Interviewer: How does the starting design, an 86-residue minibinder, sit on its target, the immunity protein Imm1 from Allokutzneria?

Target: MVVKINSFRGGQEDPHAMTSVDVSYRSQVNGKWLEHLERINATLFDRMLAGRLPEVGRHGAIIRHRHRPVDDRDPSERELIFGVRNGRAALYYTDETGAWYSRGPTPASPDELVYADLEFPAHCEISLINLAHALAEFFDTQTRPACVSWQEADF

Starting design: MKLIKKILKEIFMREIRYIERAEAMGGQGELSQREGERGKKVIEEFKNNPEVREDLKEIIREKLSNPKFRKRLGEEALKFLNKILK

A model of the two together, with the target as the first chain:
């Protein structure tokens, strides 16, 4: 039974209720990679924050508001990449003006600097709670989250 | 490093990440393959642009001289970058 929702009765929709993001991540089963791409709204994004961050971030997750066009470069390609390892997290953010890694208070060992198949700098690690806050802010603003500290990428 | 070269390097690192990810998927995943091909197209456009071509090649030579970076590249990504250098 499908329950009809009265959304067509002319009420103005909350702009954040219309917001969706792509969440692209990988999983590895028996040595094989599986691709996952989900286009999710605010409700599903909140569910991800509440219980799926270790799964989604295990091998790195990329979050974007816009698809990357195949033929043309979108000038506002803003991406946030996160990894989760051993209950800790790391973030990488890029936009048209630069690239940044998260900066947390705790030094990391060299073995803990590889998140999402990316090498992260020392002091990159943040808590899962701070990861969730940063992801929520990125979902809401499409800008580099202010709720965590950052260091400029030096490649 | 000049501001233009710094921005070029940041774009290069972003696109090479997509190229690496596509290769790691072993031909699986339509989206990953499209994103990797886009990454190659972007780098080829820089190679064909005389204003940035030499800066691009310098960036690639610098990155390939780093053993950690070179070791992370798959065989296909490495062949692609060597093609760009020629």
């Amino acid at each position: 039974m499908v329950v009809k929702i009265n959304s067509f009765r002319g009420g103005q929709e909350d702009p954040h209720a219309m917001t969706s993001v792509d969440v692209s991540y990988r999983s590895q089963v028996n040595g094989k990679w599986l691709e996952h791409l989900e286009r999710i709204n605010a409700t599903l994004f909140d569910r991800m924050l509440a219980g799926r961050l270790p799964e989604v971030g295990r091998h790195g997750a990329i979050i974007r508001h816009r698809h990357r066009p195949v033929d043309d470069r979108d000038p506002s390609e803003r991406e946030l990449i996160f990894g989760v390892r051993n209950g800790r997290a790391a973030l990488y953010y890029t936009d048209e003006t630069g690239a940044w890694y998260s900066r947390g208070p705790t030094p990391a060992s060299p073995d803990e600097l590889v998140y999402a198949d990316l090498e992260f700098p020392a002091h990159c690690e943040i808590s899962l709670i701070n990861l969730a806050h940063a992801l929520a802010e990125f979902f809401d603003t499409q800008t580099r989250p202010a709720c965590v500290s950052w260091q400029e990428a030096d490649f | 490093m000049k501001l233009i070269k710094k921005i070029l390097k940041e774009i290069f690192m972003r696109e090479i990440r997509y190229i690496e990810r596509a290769e790691a998927m072993g031909g699986q995943g339509e989206l990953s393959q499209r994103e990797g091909e886009r990454g190659k197209k972007v780098i080829e456009e820089f190679k064909n642009n005389p204003e940035v071509r030499e800066d691009l090649k310098e960036i690639i030579r610098e990155k390939l001289s780093n053993p950690k970076f070179r070791k992370r590249l798959g065989e296909e990504a490495l062949k692609f970058l060597n093609k760009i250098l020629k």

Designer: Helix 1 makes most of the contacts, with binder Tyr18 hydrogen-bonding to target Arg64 and Glu79. Helix 2 meets target Glu35, Arg64 and Val70, while helices 3 and 4 reach loops around target Phe155 and Asp117. All structures and binding outcomes here are computed, not measured.

Interviewer: That design is our incumbent. Is a trial of binder Lys9 to Val with Ile11 to Glu likely to gain or lose affinity?

Designer: Likely to lose a great deal. Binder Lys9 lies against target Phe155 and hydrogen-bonds to its backbone, a bond valine's side chain cannot make. Binder Ile11 has no stable target contact, so a charge there might disturb the fold. No reliable pose emerges to check either idea.

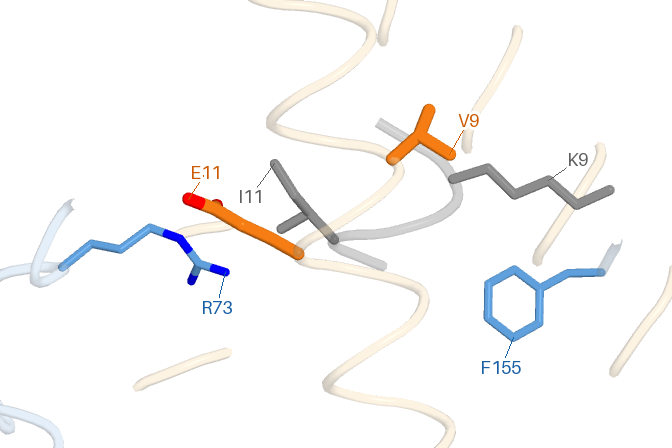
Binder Lys9 to Val and Ile11 to Glu are overlaid on the earlier pose, old side chains gray, new ones orange, and target Arg73 and Phe155 blue. Only one of the repeated predictions is pictured each time, with dashes for its possible hydrogen bonds; the discussion ignores those that don't recur across predictions.

Interviewer: Does binder Arg17 to Glu with Tyr18 to His improve, impair or maintain binding?

Designer: It likely impairs it severely, leaving the placement uncertain. Binder Arg17 rests on target Tyr92 and Leu118, where glutamate would bring negative charge to an acidic neighborhood. Histidine may also be too short for the tyrosine's hydrogen bonds.

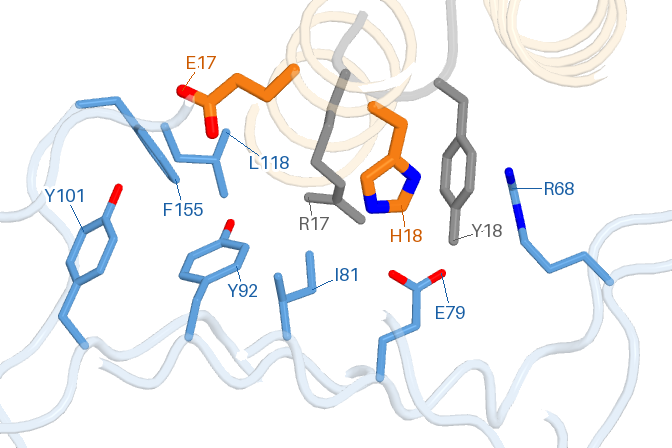
Binder Arg17 to Glu and Tyr18 to His are overlaid on the earlier pose near target Glu79, Tyr92 and Leu118.

Interviewer: What happens with binder Glu15 to Trp and Tyr18 to Gln?

Designer: Binding likely drops sharply, with no dependable pose. Tryptophan cannot keep binder Glu15's salt bridge to target Arg73, and glutamine lacks the ring that tyrosine offers target Ile62. Either could be responsible.

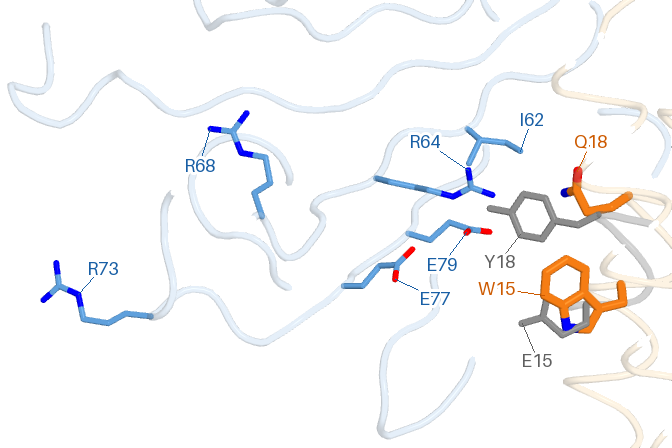
Binder Glu15 to Trp and Tyr18 to Gln appear with target Ile62, Arg64, Arg73 and Glu79.

Interviewer: True or false: binder Arg14 to Asp with Arg72 to Leu would impair recognition?

Designer: True, and greatly, in the prediction. Binder Arg14 only grazes target Glu77, Glu79 and Asp95, but aspartate could repel them. Leucine also forfeits binder Arg72's hydrogen bond to target Asp117's backbone. Without a trustworthy pose, this is inference.

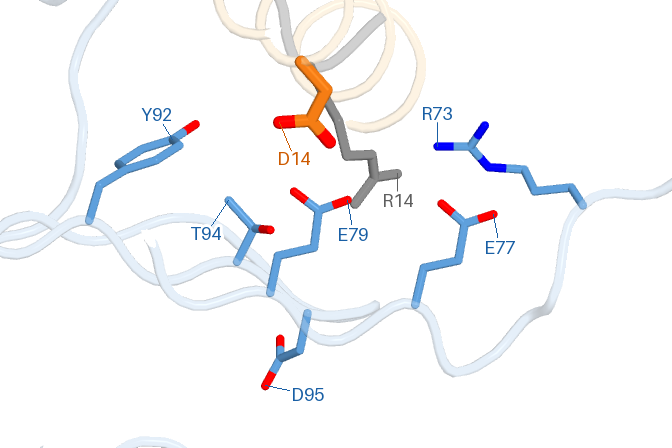
Binder Arg14 to Asp is overlaid on the earlier pose near target Glu77, Glu79 and Asp95.

Interviewer: Would binder Ser32 to Trp with Glu35 to Trp gain or lose affinity?

Designer: It likely loses heavily and finds no convincing placement. In helix 2, binder Ser32 hydrogen-bonds to target Glu35, and the binder's own Glu35 pairs with target Arg64. Bulky rings probably suit these polar contacts poorly.

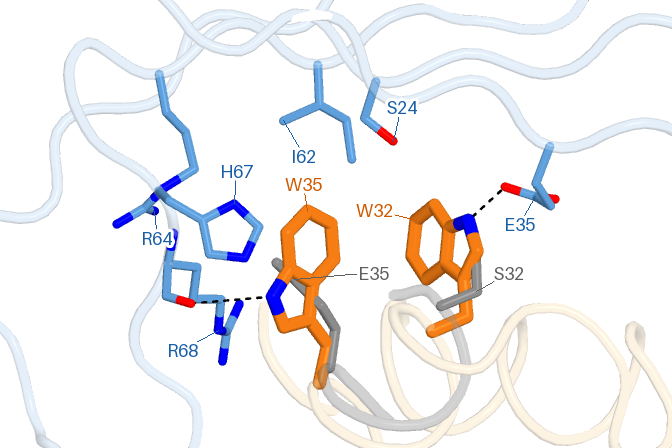
Binder Ser32 to Trp and Glu35 to Trp appear with target Glu35 and Arg64.

Interviewer: What is your estimate for binder Arg21 to Leu with Arg38 to Asn?

Designer: It likely impairs binding badly. Binder Arg21 lies against target Arg26 despite their like charges, and binder Arg38 just brushes target Arg73. Leucine might have eased the repulsion, yet the pose becomes unreliable. The contacts don't explain why.

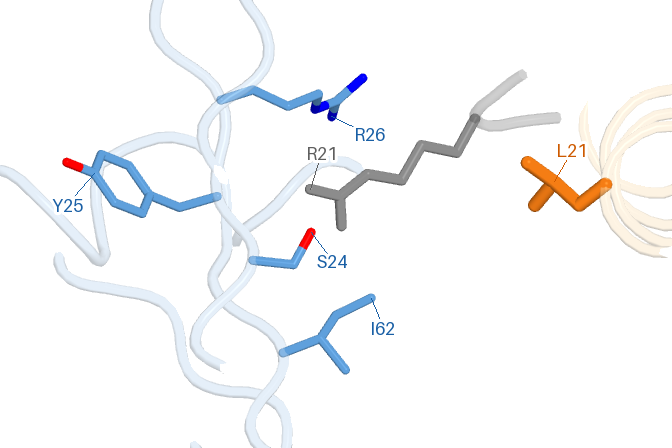
Binder Arg21 to Leu is overlaid on the earlier pose near target Ser24, Arg26 and Ile62.

Interviewer: Where does binding go with binder Arg17 to Tyr and Glu20 to Arg?

Designer: It likely goes far up, and this becomes the incumbent. Binder Tyr17 keeps contact with target Leu118, trades target Tyr92 for Ile81, and hydrogen-bonds to target Ala116's backbone. Binder position 20, previously unengaged, now bonds to target Asp117's backbone. A ring plausibly suits the hydrophobic patch, and arginine the acidic loop, but their contributions can't be separated.

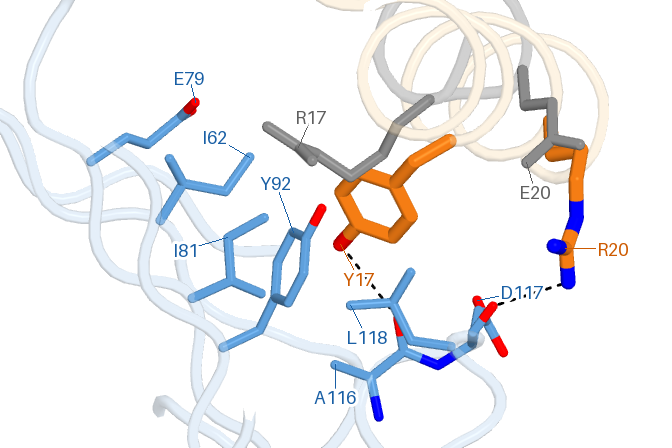
Binder Arg17 to Tyr and Glu20 to Arg appear with target Ile81, Ala116, Asp117 and Leu118.

Interviewer: Would binder Arg21 to Met with Phe69 to His impair recognition?

Designer: Yes, predicted recognition suffers greatly. In the incumbent, binder Arg21 hydrogen-bonds to target Ser24 and touches target Arg26 and Ile62. Methionine keeps only the Arg26 contact, suggesting that arginine's contacts outweigh the repulsion. Binder His69 merely skims target Phe155, but could also unsettle helix 4.

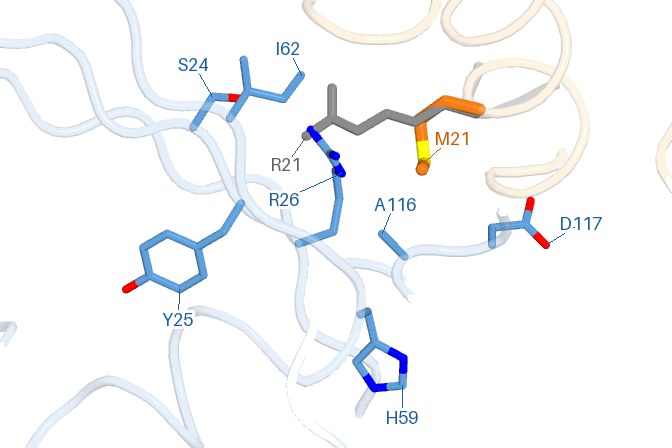
Binder Arg21 to Met appears with target Ser24, Arg26 and Ile62.

Interviewer: Is affinity gained or lost with binder Arg34 to Val and Glu35 to Gln?

Designer: Likely lost. Both positions still lean on target Val70, but their respective salt bridges to target Asp71 and Arg64 disappear. Packing alone seems not to replace charge pairing here.

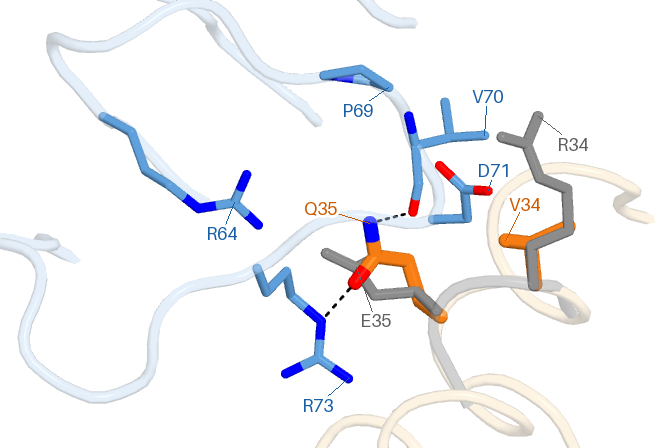
Binder Arg34 to Val and Glu35 to Gln appear with target Arg64, Val70 and Asp71.

Interviewer: Does binder Met13 to Val with Gly29 to Lys improve, impair or maintain binding?

Designer: It likely impairs it greatly. The shorter valine loses methionine's contact with target Phe155. Lysine settles against target Glu35, but neighboring binder Gln28 lets go of target Trp33, perhaps because this binder loop needs glycine's flexibility.

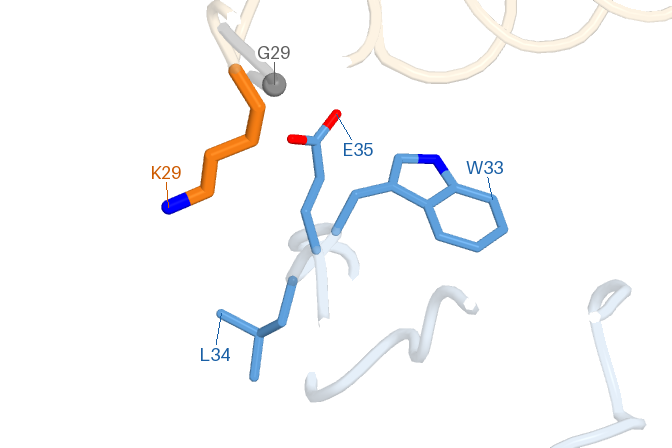
Binder Gly29 to Lys appears with target Trp33, Leu34 and Glu35.

Interviewer: What happens with binder Ala24 to Leu and Lys63 to Gly?

Designer: Binding likely stays put, and the incumbent remains. Binder position 24 exchanges a backbone hydrogen bond to target Trp33 for packing against target Asp117, while glycine drops lysine's bond to target Phe155. Gains elsewhere, including a salt bridge from binder Lys9 to target Asp154, may compensate.

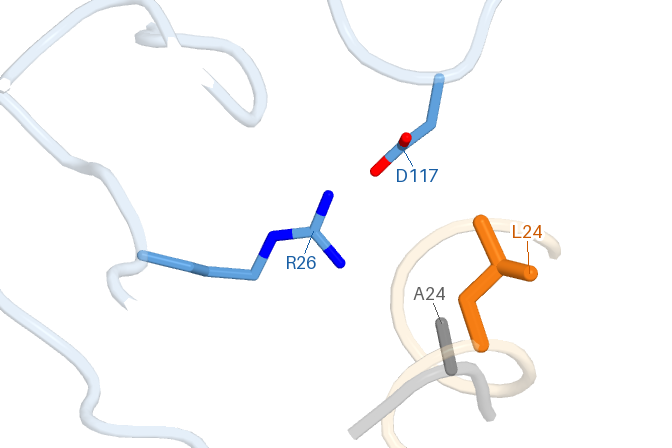
Binder Ala24 to Leu appears with target Arg26 and Asp117.

Interviewer: True or false: binder Glu10 to Tyr with Gln28 to Glu would impair recognition?

Designer: False; predicted recognition stays steady, and neither substitution is kept. Tyrosine retains contact with target Phe155, spreads over target Thr97 through Ala99 and hydrogen-bonds to target Glu152. Binder Glu28 holds target Trp33 as glutamine does. It is unclear why the added contacts bring no benefit.

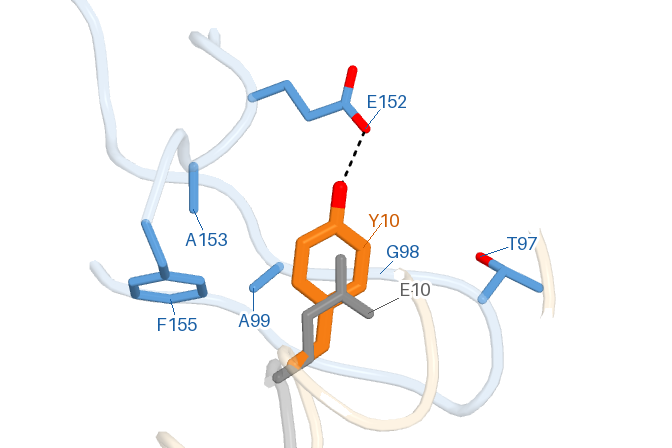
Binder Glu10 to Tyr appears with target Thr97, Gly98, Ala99, Glu152 and Phe155.

Interviewer: How do you assess binder Glu15 to Tyr with Glu35 to Asn?

Designer: It likely loses much affinity. Their respective salt bridges to target Arg73 and Arg64 vanish: tyrosine finds no lasting partner, and asparagine scarcely reaches Arg64. This basic patch appears to prefer acids.

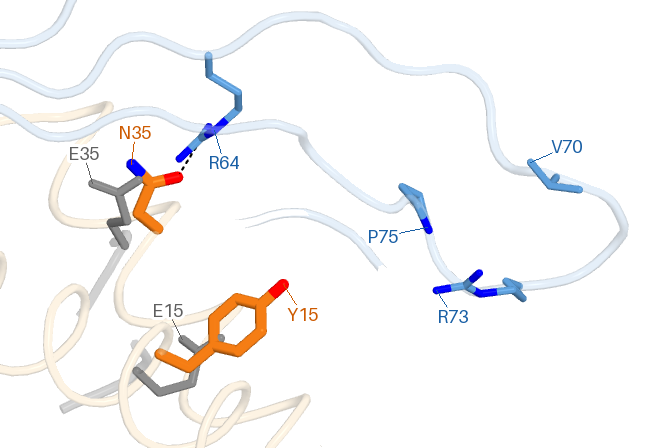
Binder Glu15 to Tyr and Glu35 to Asn appear with target Arg64 and Arg73.

Interviewer: What is your estimate for binder Phe69 to Asn with Arg72 to Tyr?

Designer: It likely impairs binding. Tyrosine preserves arginine's packing against target Val114 and Glu119, but not its salt bridge to target Asp117. Binder Phe69 has no consistent target contact, so replacing it may instead affect how helix 4 folds.

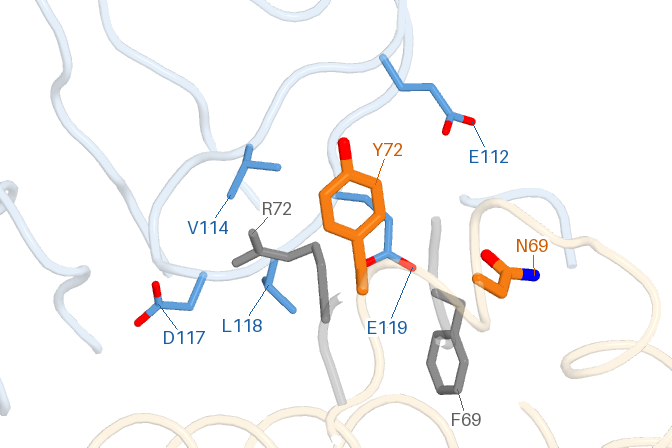
Binder Phe69 to Asn and Arg72 to Tyr appear with target Val114, Asp117 and Glu119.

Interviewer: How does binding respond to binder Lys9 to Trp with Glu35 to Gln?

Designer: It likely falls steeply. Tryptophan still touches target Phe155 but loses the hydrogen bond to its backbone, and glutamine again gives up the salt bridge to target Arg64. Those polar losses may explain it, although binder Tyr17 also loses its bond to target Ala116.

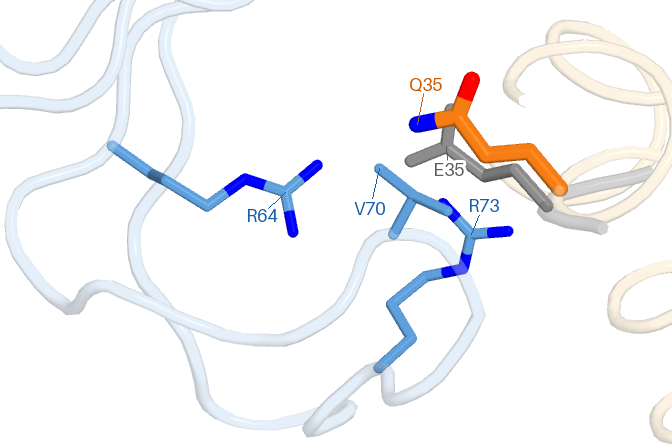
Binder Glu35 to Gln appears with target Arg64, Val70 and Arg73.

Interviewer: Would binder Glu10 to Arg with Glu45 to Asp impair recognition?

Designer: No, recognition is predicted to improve, and both substitutions join the incumbent. Where glutamate touches only target Phe155, binder Arg10 adds packing against target Gly98 and Ala99 and hydrogen bonds to the backbones of target Asp95 and Glu96. A long, positive donor plausibly suits this acidic stretch. Binder Asp45 makes no lasting target contact, though it could contribute indirectly.

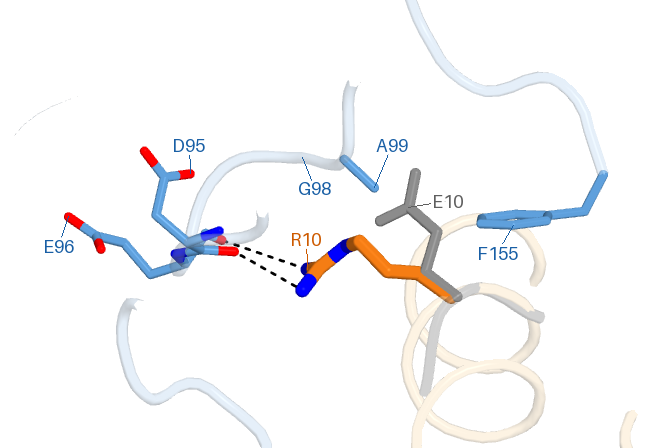
Binder Glu10 to Arg appears with target Asp95, Glu96, Gly98, Ala99 and Phe155.

Interviewer: Is binder Leu31 to Val with Lys68 to Ile likely to gain or lose affinity?

Designer: Likely to lose a lot. Valine keeps contact with target Glu35 and Leu37 but no longer reaches target Val70, and isoleucine drops a faint contact with target Glu119. The binder shifts, and its Arg10, Arg14 and Tyr18 lose contacts, so leucine's reach may help seat it.

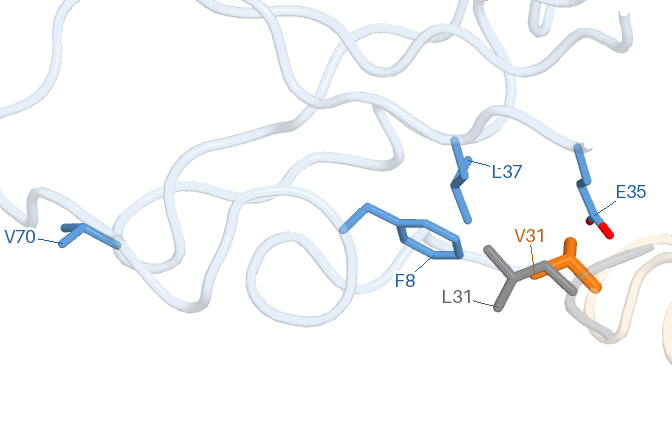
Binder Leu31 to Val appears with target Glu35, Leu37 and Val70.

Interviewer: Which design is best overall?

Designer: The binder carrying Glu10 to Arg, Arg17 to Tyr, Glu20 to Arg and Glu45 to Asp. It is predicted to bind far better than the start, with a confidently modelled interface.

Final design: MKLIKKILKRIFMREIYYIRRAEAMGGQGELSQREGERGKKVIEDFKNNPEVREDLKEIIREKLSNPKFRKRLGEEALKFLNKILK

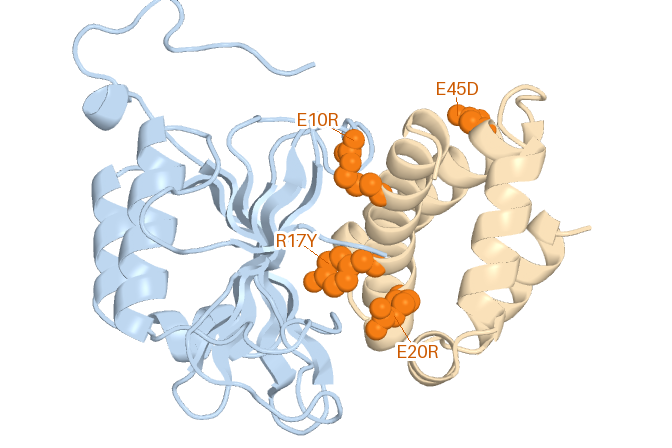
The whole complex shows the target in pale blue and the binder in pale orange, with substituted side chains as orange spheres.

Interviewer: What does this target want from a binder?

Designer: Along binder helix 1, the predictions favor Tyr17 and Tyr18, whose rings meet target Ile81 and Ile62 while also offering hydrogen bonds. They favor arginines at binder positions 10, 14, 20, 34 and 72, facing acidic regions, and glutamates at 15 and 35, facing target Arg73 and Arg64. They also support keeping binder Lys9 and Met13 against target Phe155, binder Arg21 by target Ser24, and binder Leu31 and Ser32 along the strand carrying target Glu35.

Because substitutions come in pairs, each individual preference is an inference. Taken together, the predictions argue against removing paired charges, placing acids beside acidic patches, shortening binder Met13 or Leu31, and crowding helix 2's polar contacts with large rings.